# Side-chain changes in an antibody Fv against a CdiA nuclease domain protein

The target was a tRNA nuclease CdiA C-terminal domain-containing protein from Bacilli.

Target sequence: MKRTAIELEKLATDPAIGFRITEKTKAEREVGLALEALGEVQDISREPSGKADFIDSEGQKWDVKAYQSYLFKSNQNQIAEMIKSIQKSLSEQENVMIDTRGLSKTDFTTLQHFVLAENLSQLVKFWPLS

Starting Fv, numbered sequentially along each chain: VH: EVQLQQSGAELVKPGASVKLSCTSSGFTYTSYNLQWVKQRPEEGLEWIGRIDVSTGEAKYDPKFQGKATITVDTSSNTAYLQLNSLTSEDTALYYCTRRAPIRGGSRSYWGQGTLVTVSA VL: DIQMTQSPASLSASVGETVTITCRASGNVLNLLSWFQQKQGKSPQLLVYSAEYLADGVPSRFSGSGSGTQYSLKINSLQPEDFGTYYCQHTVGDPSTFGGGTKLEIK

Modelled complex:
């Protein structure tokens, strides 16, 4: 569905930070719109309370998580922390959109296997896929 | 509600093949991972392999490579485990299993198990 | 491939006691560790997933913990219905191997 320029701008505003537009919230909009265009979610808007990033037309709440593989070099396995963060959102009944642009191939593959093994493909979506 | 119904017990001769079935019902998701698990009498659980139902891609423990073949028929929501060149070591209870997310958590579903007895 | 070493292999305890079962992995399983209970003659049932989360309907006397290569299942205030065999399984990769099991007998 085509949106007006005003509607597109609103998708980058974040109620949790006083409706500001940031590089983070623009990246969240890009992920959300891409998944919508792929048919993975329907008619997203900003979630009004700000506790989740988006709400879709089925009433499902979505958090966008943007992970950066290169920031974790020498301590605890960062992928275990990513999985823990995903599980926390799911336990709070918030679905997850994963921005894969900062992930190494290894970390991305591990997360995909996690989603498959736990049968989470309807609740955890990845973009881009390549 | 998700249910996994497995085919009935099998009594087979050494060297034969058998094909076990696992039919899913009551699920609301189109993509899932289904596993097959072996349990010999009075022994532990042994992972055989898994299949991604949406793609048909199967993966196996190396110990079952060539022994087991996992397939799926999406039109009937039925997964299959074929066991070839049966020996007494294949006498076991065979389970199919999957996870499903539920509101705020996770749940597992297991079939009732299919007993395969390999006897001369 | 990751091997799971589960201990103890068997355990006897009285009703009301607290018991702990451990699993060690030969490599990091990234908290993708599940615990199952199997009662005699029944299919296994999920107790804990992702190391620390209770599966649907599991009593709060069960708890999971751990990270990396070492994980534990704790059963507080053991009840008669807790008799059975407990297994860990990792799902970090293929093969998704099980531990050898712990048979829990109630004195």
């Amino acid at each position: 569905m085509k949106r007006t320029a005003i509607e597109l701008e609103k998708l980058a505003t974040d109620p949790a930070i006083g409706f500001r537009i940031t590089e983070k919230t623009k990246a969240e909009r890009e992920v959300g719109l891409a998944l919508e265009a792929l048919g993975e979610v329907q008619d997203i808007s900003r979630e009004p309370s700000g506790k989740a990033d988006f709400i879709d037309s089925e009433g499902q709440k979505w958090d966008v998580k943007a992970y950066q593989s290169y920031l974790f070099k020498s301590n605890q396995n960062q992928i275990a922390e990513m999985i823990k963060s995903i599980q926390k959102s799911l336990s709070e009944q918030e679905n997850v959109m994963i921005d894969t642009r900062g992930l190494s191939k290894t970390d991305f593959t591990t997360l995909q296997h996690f989603v498959l093994a736990e049968n989470l493909s309807q609740l955890v979506k990845f973009w881009p896929l390549s | 509600e998700v249910q996994l119904q497995q085919s009935g017990a099998e009594l087979v001769k050494p060297g034969a093949s058998v094909k076990l079935s696992c039919t899913s019902s009551g699920f609301t998701y189109t993509s899932y991972n289904l596993q097959w698990v072996k349990q010999r009498p009075e022994e532990g659980l042994e992972w055989i392999g898994r299949i991604d139902v949406s793609t048909g891609e199967a993966k196996y423990d190396p110990k079952f490579q060539g022994k087991a073949t996992i397939t799926v028929d999406t039109s009937s929501n039925t997964a299959y485990l074929q066991l070839n060149s049966l020996t007494s070591e294949d006498t076991a209870l065979y389970y199919c299993t999957r996870r499903a997310p539920i509101r705020g958590g996770s749940r597992s579903y297991w079939g009732q198990g299919t007993l395969v007895t390999v006897s001369a | 491939d990751i091997q799971m070493t589960q201990s103890p292999a068997s355990l006897s305890a009285s009703v009301g006691e607290t018991v702990t079962i451990t699993c060690r992995a030969s490599g990091n399983v990234l908290n993708l560790l599940s615990w199952f209970q199997q009662k005699q003659g029944k299919s296994p049932q999920l107790l804990v997933y992702s190391a620390e989360y209770l599966a649907d309907g599991v009593p709060s006397r069960f708890s999971g913990s751990g990270s990396g290569t070492q994980y534990s299942l704790k059963i507080n205030s053991l009840q008669p219905e807790d008799f059975g065999t407990y297994y860990c399984q990792h799902t970090v990769g293929d093969p998704s191997t099980f531990g050898g099991g712990t048979k829990l007998e109630i004195k």

All structures and effects on binding described here were computed, and none was measured.

## VH N33D and VH G104F

VH Asn33 rested against target Leu116, its backbone hydrogen-bonded to Asn119, while VH Gly104 grazed target Leu90, Ser91 and Gln93. With aspartate and phenylalanine in their places, computed binding went down sharply. No reliable pose emerged, so the effects of added charge and added bulk could not be separated.

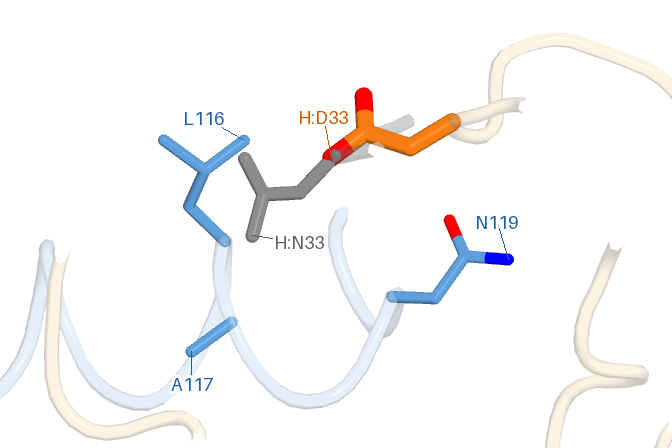
VH N33D with target Leu116, Ala117 and Asn119; close-ups show the old side chain gray, the new one orange and target residues blue. Only one of the repeated predictions is pictured each time, with dashes for its possible hydrogen bonds; the description keeps to bonds found in a majority of the models.

## VH R103Y

Tyrosine replaced VH Arg103, which hydrogen-bonded to target Gln93. Computed binding fell steeply, and the Fv could not be placed with confidence. A rigid, neutral ring may have been a poor substitute for a flexible, charged chain.

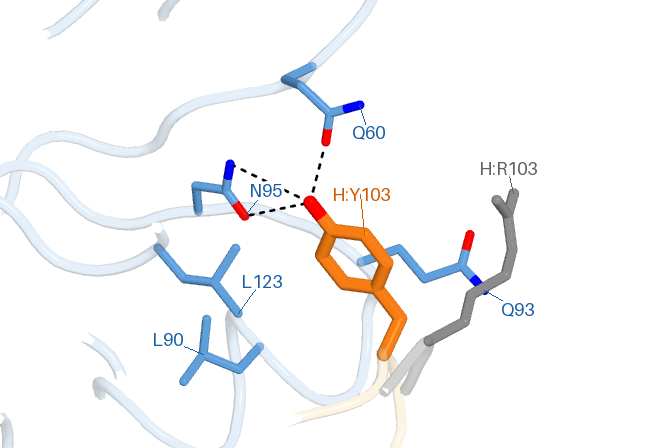
VH R103Y with target Gln60, Leu90, Gln93, Asn95 and Leu123.

## VH R103E

The same arginine, partner of target Gln93, became glutamate. Computed binding went down. Glutamate still bonded to Gln93 and also lay against it, but VL Thr91 and VL Asp94 lost their hydrogen bonds to target His113. Arginine's length or positive charge probably mattered beyond the bond itself.

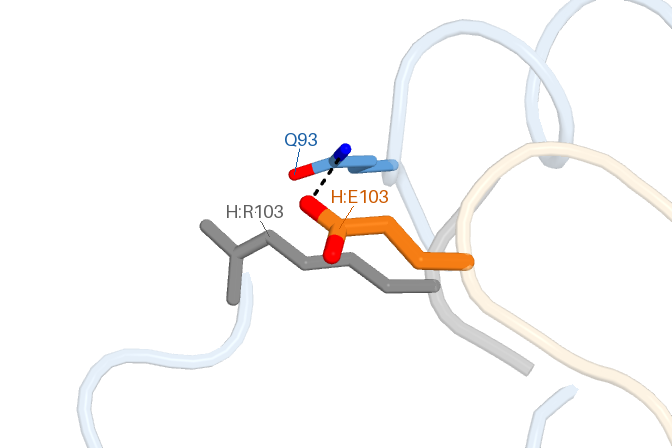
VH R103E with target Gln93.

## VL S50P and VL D94E

VL Ser50 touched and hydrogen-bonded to target Gln87, and VL Asp94 bonded to target His113. Proline and glutamate sent computed binding far down, leaving no trustworthy pose. Proline lacks serine's hydroxyl and glutamate holds its carboxylate farther out, so either could have disrupted a bond.

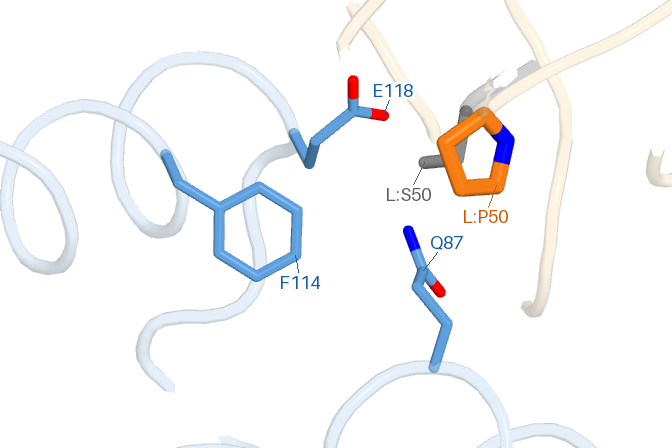
VL S50P, laid onto the parent's pose, with target Gln87, Phe114 and Glu118.

## VH R50K and VL E52R

Lysine replaced VH Arg50, which brushed target His113 and Leu116, and arginine replaced VL Glu52, which just reached target Lys84. Computed binding dropped heavily, and the pose was uncertain. Repulsion between the new arginine and Lys84 was plausible, though neither change was tested alone.

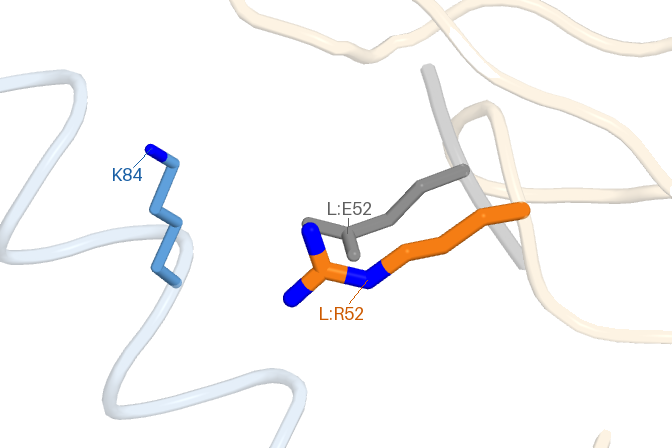
VL E52R with target Lys84.

## VH N33S and VH P101T

Serine replaced VH Asn33, beside target Leu116 and Asn119, and threonine replaced VH Pro101, which nestled against target Asn119, Leu120 and Leu123. Computed binding went down. Serine preserved the asparagine's contacts, while threonine kept both leucines and bonded to the backbone of target Glu118 and Asn119. Those bonds may not have repaid the loss of proline's rigid, nonpolar ring.

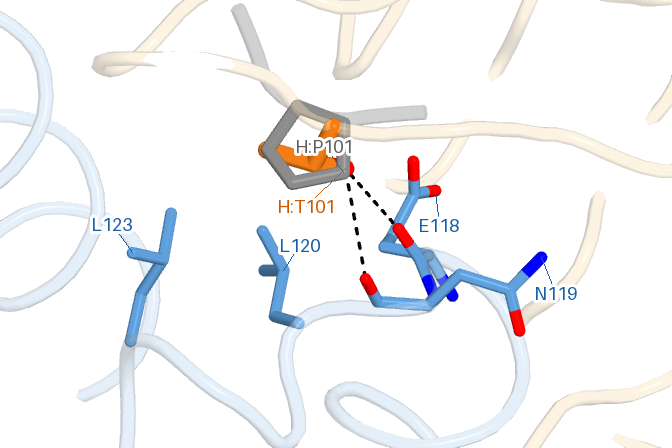
VH P101T with target Glu118, Asn119, Leu120 and Leu123.

## VH Y32N and VL L32Y

VH Tyr32, in marginal contact with target Leu116 and Asn119, became asparagine. VL Leu32, seated on target Ile83 and Phe114, became tyrosine. A large fall in computed binding followed, with no dependable pose. Crowding of that hydrophobic patch was one possible cause.

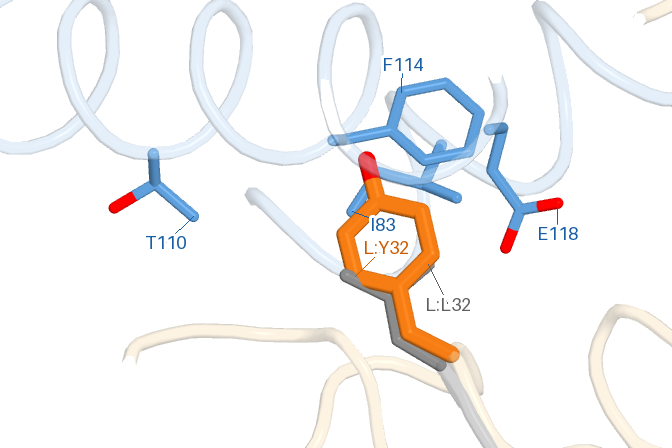
VL L32Y, laid onto the parent's pose, with target Ile83, Thr110, Phe114 and Glu118.

## VH Y32G

Still working from the starting sequence, this variant removed the VH Tyr32 side chain at the fringe of target Leu116 and Asn119. Computed binding went up, and the variant became the parent sequence. Glycine made similarly faint contacts, and VH Asn33 lost its backbone bond to Asn119, so the contacts did not explain the gain. Less bulk or greater backbone freedom may have helped the loop settle.

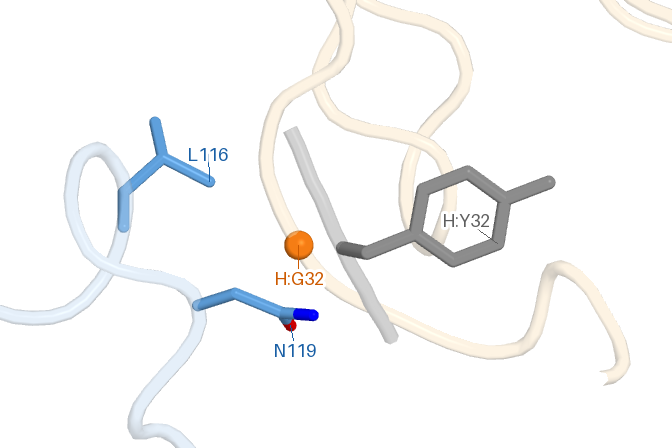
VH Y32G with target Leu116 and Asn119.

## VH S31D

Aspartate replaced VH Ser31, which hydrogen-bonded to target Ser121 in the parent sequence. Computed binding rose, and the change was carried forward. The bond persisted, and VL Leu30 gained contact with target Ala80. A carboxylate may have been a better acceptor for the target's serine.

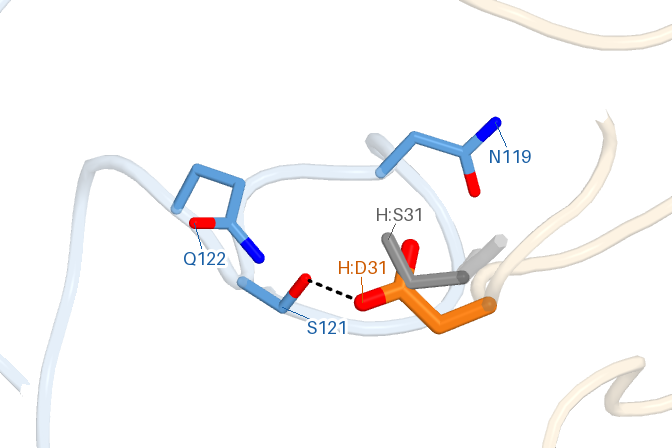
VH S31D with target Asn119, Ser121 and Gln122.

## VH S106K and VL A51G

VH Ser106 skimmed target Glu118, whereas VL Ala51 had no lasting target contact. With lysine and glycine there, computed binding declined. Neither engaged the target steadily, despite lysine's complementary charge. VH Arg103 gained a bond to target Asn95, but VH Pro101 left target Leu120 and Leu123, and VL Leu30 left Ala80. The lost nonpolar contact probably outweighed the new bond.

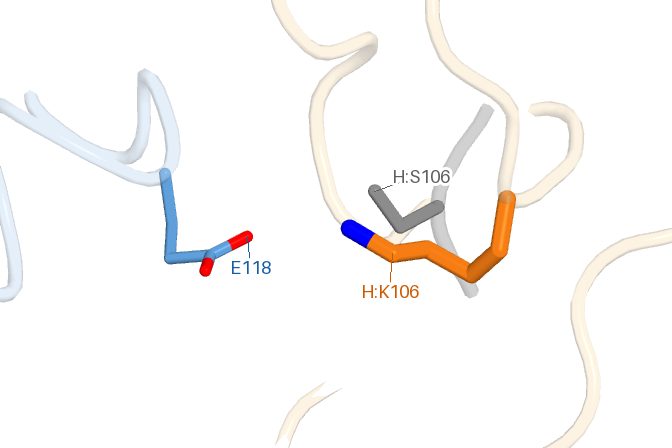
VH S106K with target Glu118.

## VH G32Q and VH G104L

Glutamine replaced VH Gly32, lightly touching target Leu116 and Asn119, and leucine replaced VH Gly104, near target Leu90, Ser91 and Gln93. Computed binding went down greatly. Neither side chain found a firm contact. VH Arg103 picked up target Leu90, Asn95 and Leu123, but VH Asp31, Asn33 and Asp52 lost target Ser121, Ala117 and Leu116, respectively. Replacing either glycine may have reshaped its loop.

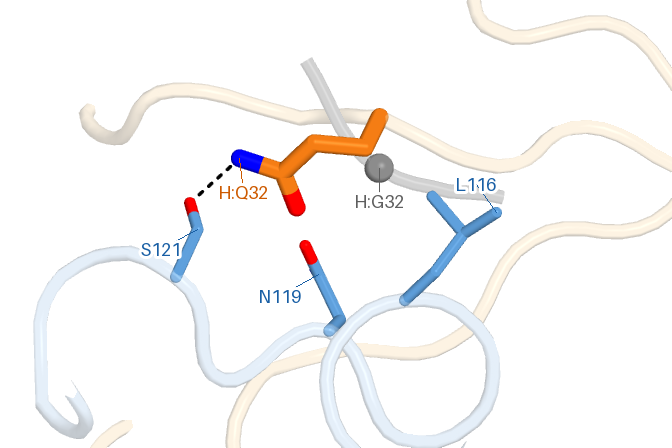
VH G32Q with target Leu116, Asn119 and Ser121.

## VL Y49L and VL D94S

Framework residue VL Tyr49, which grazed target Gln87, became leucine, and VL Asp94, bonded to target His113, became serine. Computed binding fell sharply. Leucine only brushed target Glu118, and serine had no stable partner. VL Leu30 and Ser50 lost their close fit with target Ala80 and Gln87, although VH Arg103 bonded to target Asn95. The missing His113 bond and looser VL fit could both have contributed.

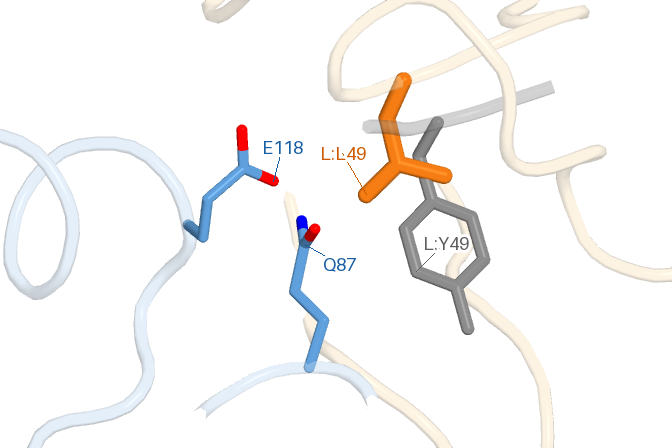
VL Y49L with target Gln87 and Glu118.

## VH V53T and VL N31Y

Threonine replaced VH Val53, which had no persistent target contact, and tyrosine replaced VL Asn31, which scarcely reached target Lys84. Computed binding went up, and both changes entered the parent sequence. Threonine remained unengaged, while tyrosine lay against target Ala80 and Lys84, and VL Asn28 lost contact with target Gln76. An aromatic ring suits alanine's methyl group and lysine's aliphatic stem, offering a likely explanation, though the changes were never separated.

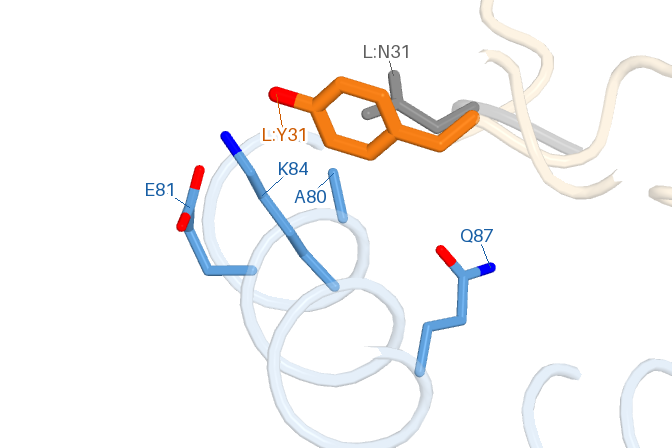
VL N31Y with target Ala80, Glu81, Lys84 and Gln87.

## VH R50T and VH R98K

VH Arg50 made glancing contact with target His113 and Leu116, as VH Arg98 did with target Asn119. Threonine and lysine brought computed binding far down. Threonine lost touch with the target, while lysine still grazed Asn119. Such small differences did not account for the drop; either arginine may have supported the surrounding loops.

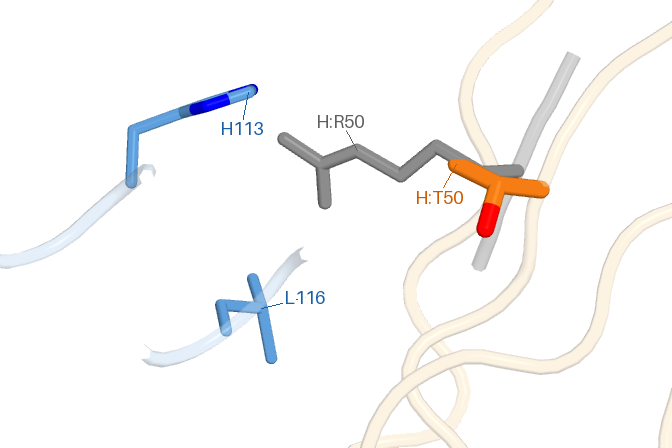
VH R50T with target His113 and Leu116.

## VH G32Y

Tyrosine returned in place of VH Gly32, at the edge of target Leu116 and Asn119. Computed binding dropped steeply. The ring merely brushed Asn119, supporting the inference that this position benefited from glycine's small size or flexibility.

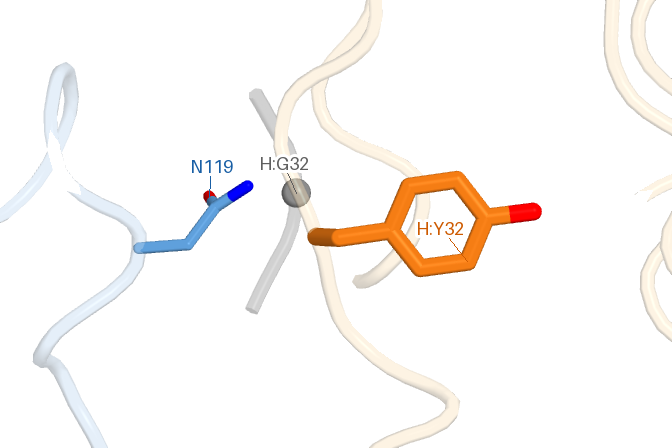
VH G32Y with target Asn119.

## VL L32Y

VL Leu32, resting on target Ile83 and Phe114, became tyrosine, this time alone. Computed binding went down by a wide margin. Tyrosine retained both partners, touched target Thr110 and bonded to its backbone, so lost contacts were not the explanation. Fitting a larger, more polar group into this patch probably carried a cost.

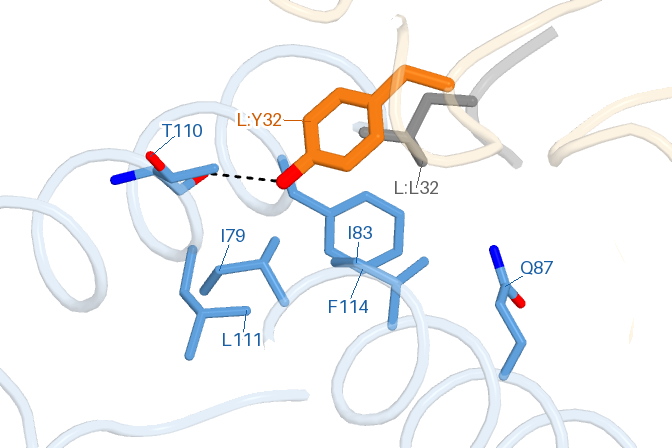
VL L32Y with target Ile79, Ile83, Gln87, Thr110, Leu111 and Phe114.

## VH N33S

Serine replaced VH Asn33, which now lay against target Leu116 and Ala117 and again bonded through its backbone to Asn119. Computed binding held about level, and the parent sequence was retained. Serine kept the Leu116 and Asn119 contacts and added a bond to the Leu116 backbone, perhaps offsetting the loss of Ala117. This pointed to VH P101T as the likelier liability in the earlier pair, although the parent sequence differed.

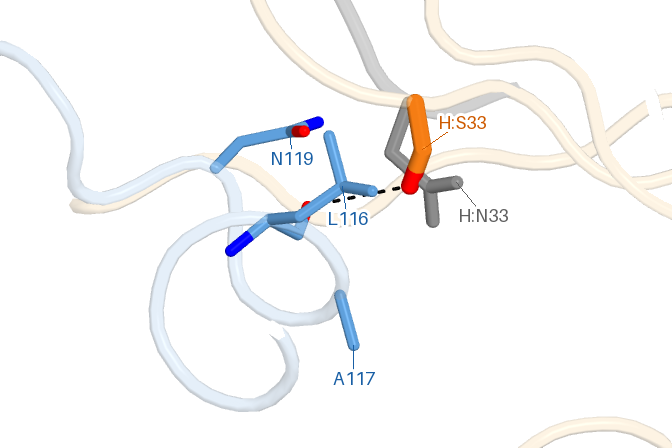
VH N33S with target Leu116, Ala117 and Asn119.

## The resulting Fv and the target's preferences

The best design carried VH S31D, Y32G and V53T together with VL N31Y. Its computed binding was far above that of the start, and its interface was predicted with confidence.

Final sequence: VH: EVQLQQSGAELVKPGASVKLSCTSSGFTYTDGNLQWVKQRPEEGLEWIGRIDTSTGEAKYDPKFQGKATITVDTSSNTAYLQLNSLTSEDTALYYCTRRAPIRGGSRSYWGQGTLVTVSA VL: DIQMTQSPASLSASVGETVTITCRASGNVLYLLSWFQQKQGKSPQLLVYSAEYLADGVPSRFSGSGSGTQYSLKINSLQPEDFGTYYCQHTVGDPSTFGGGTKLEIK

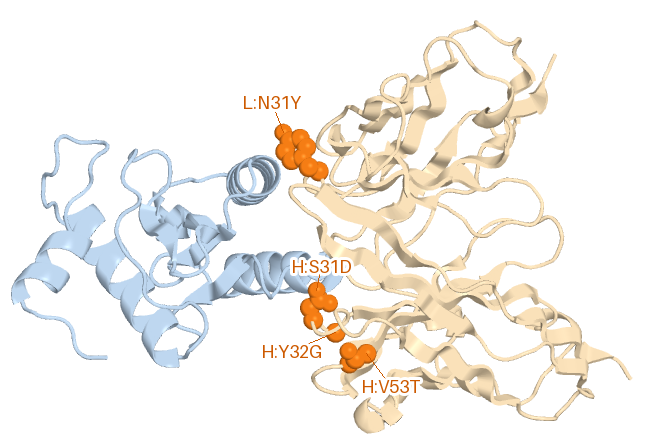
The whole final complex, with the target pale blue, the binder pale orange and side chains that differ from the start as orange spheres.

On the VL side, the predictions favored nonpolar cover for the target's helices: Leu30 on target Ile79, Ala80 and Ile83, Leu32 on target Ile83 and Phe114, and probably an aromatic residue at position 31 on target Ala80 and Lys84. Short polar side chains bordered this patch, with VL Ser50 bonding to target Gln87, VL Asp94 to His113, and VL Thr91 to Glu118 and, through its backbone, to His113.

On the VH side, they favored aspartate at position 31 near target Ser121, glycine at 32, asparagine or serine at 33 against target Leu116, and arginine at 103 beside target Gln93. VH Pro101 appeared to suit target Leu120 and Leu123. VH Asp52 on Leu116 and the salt bridge from VH Arg99 to Glu118 also carried the modelled interface, but were never varied.

The predictions argued against tyrosine at position 32 of either chain and against tyrosine or glutamate at VH 103. Less certainly, since the evidence came from paired changes, they disfavored bulk at VH Gly104 and replacement of VH Arg50 or VL Asp94. Extra hydrogen bonds alone did not reliably raise computed binding.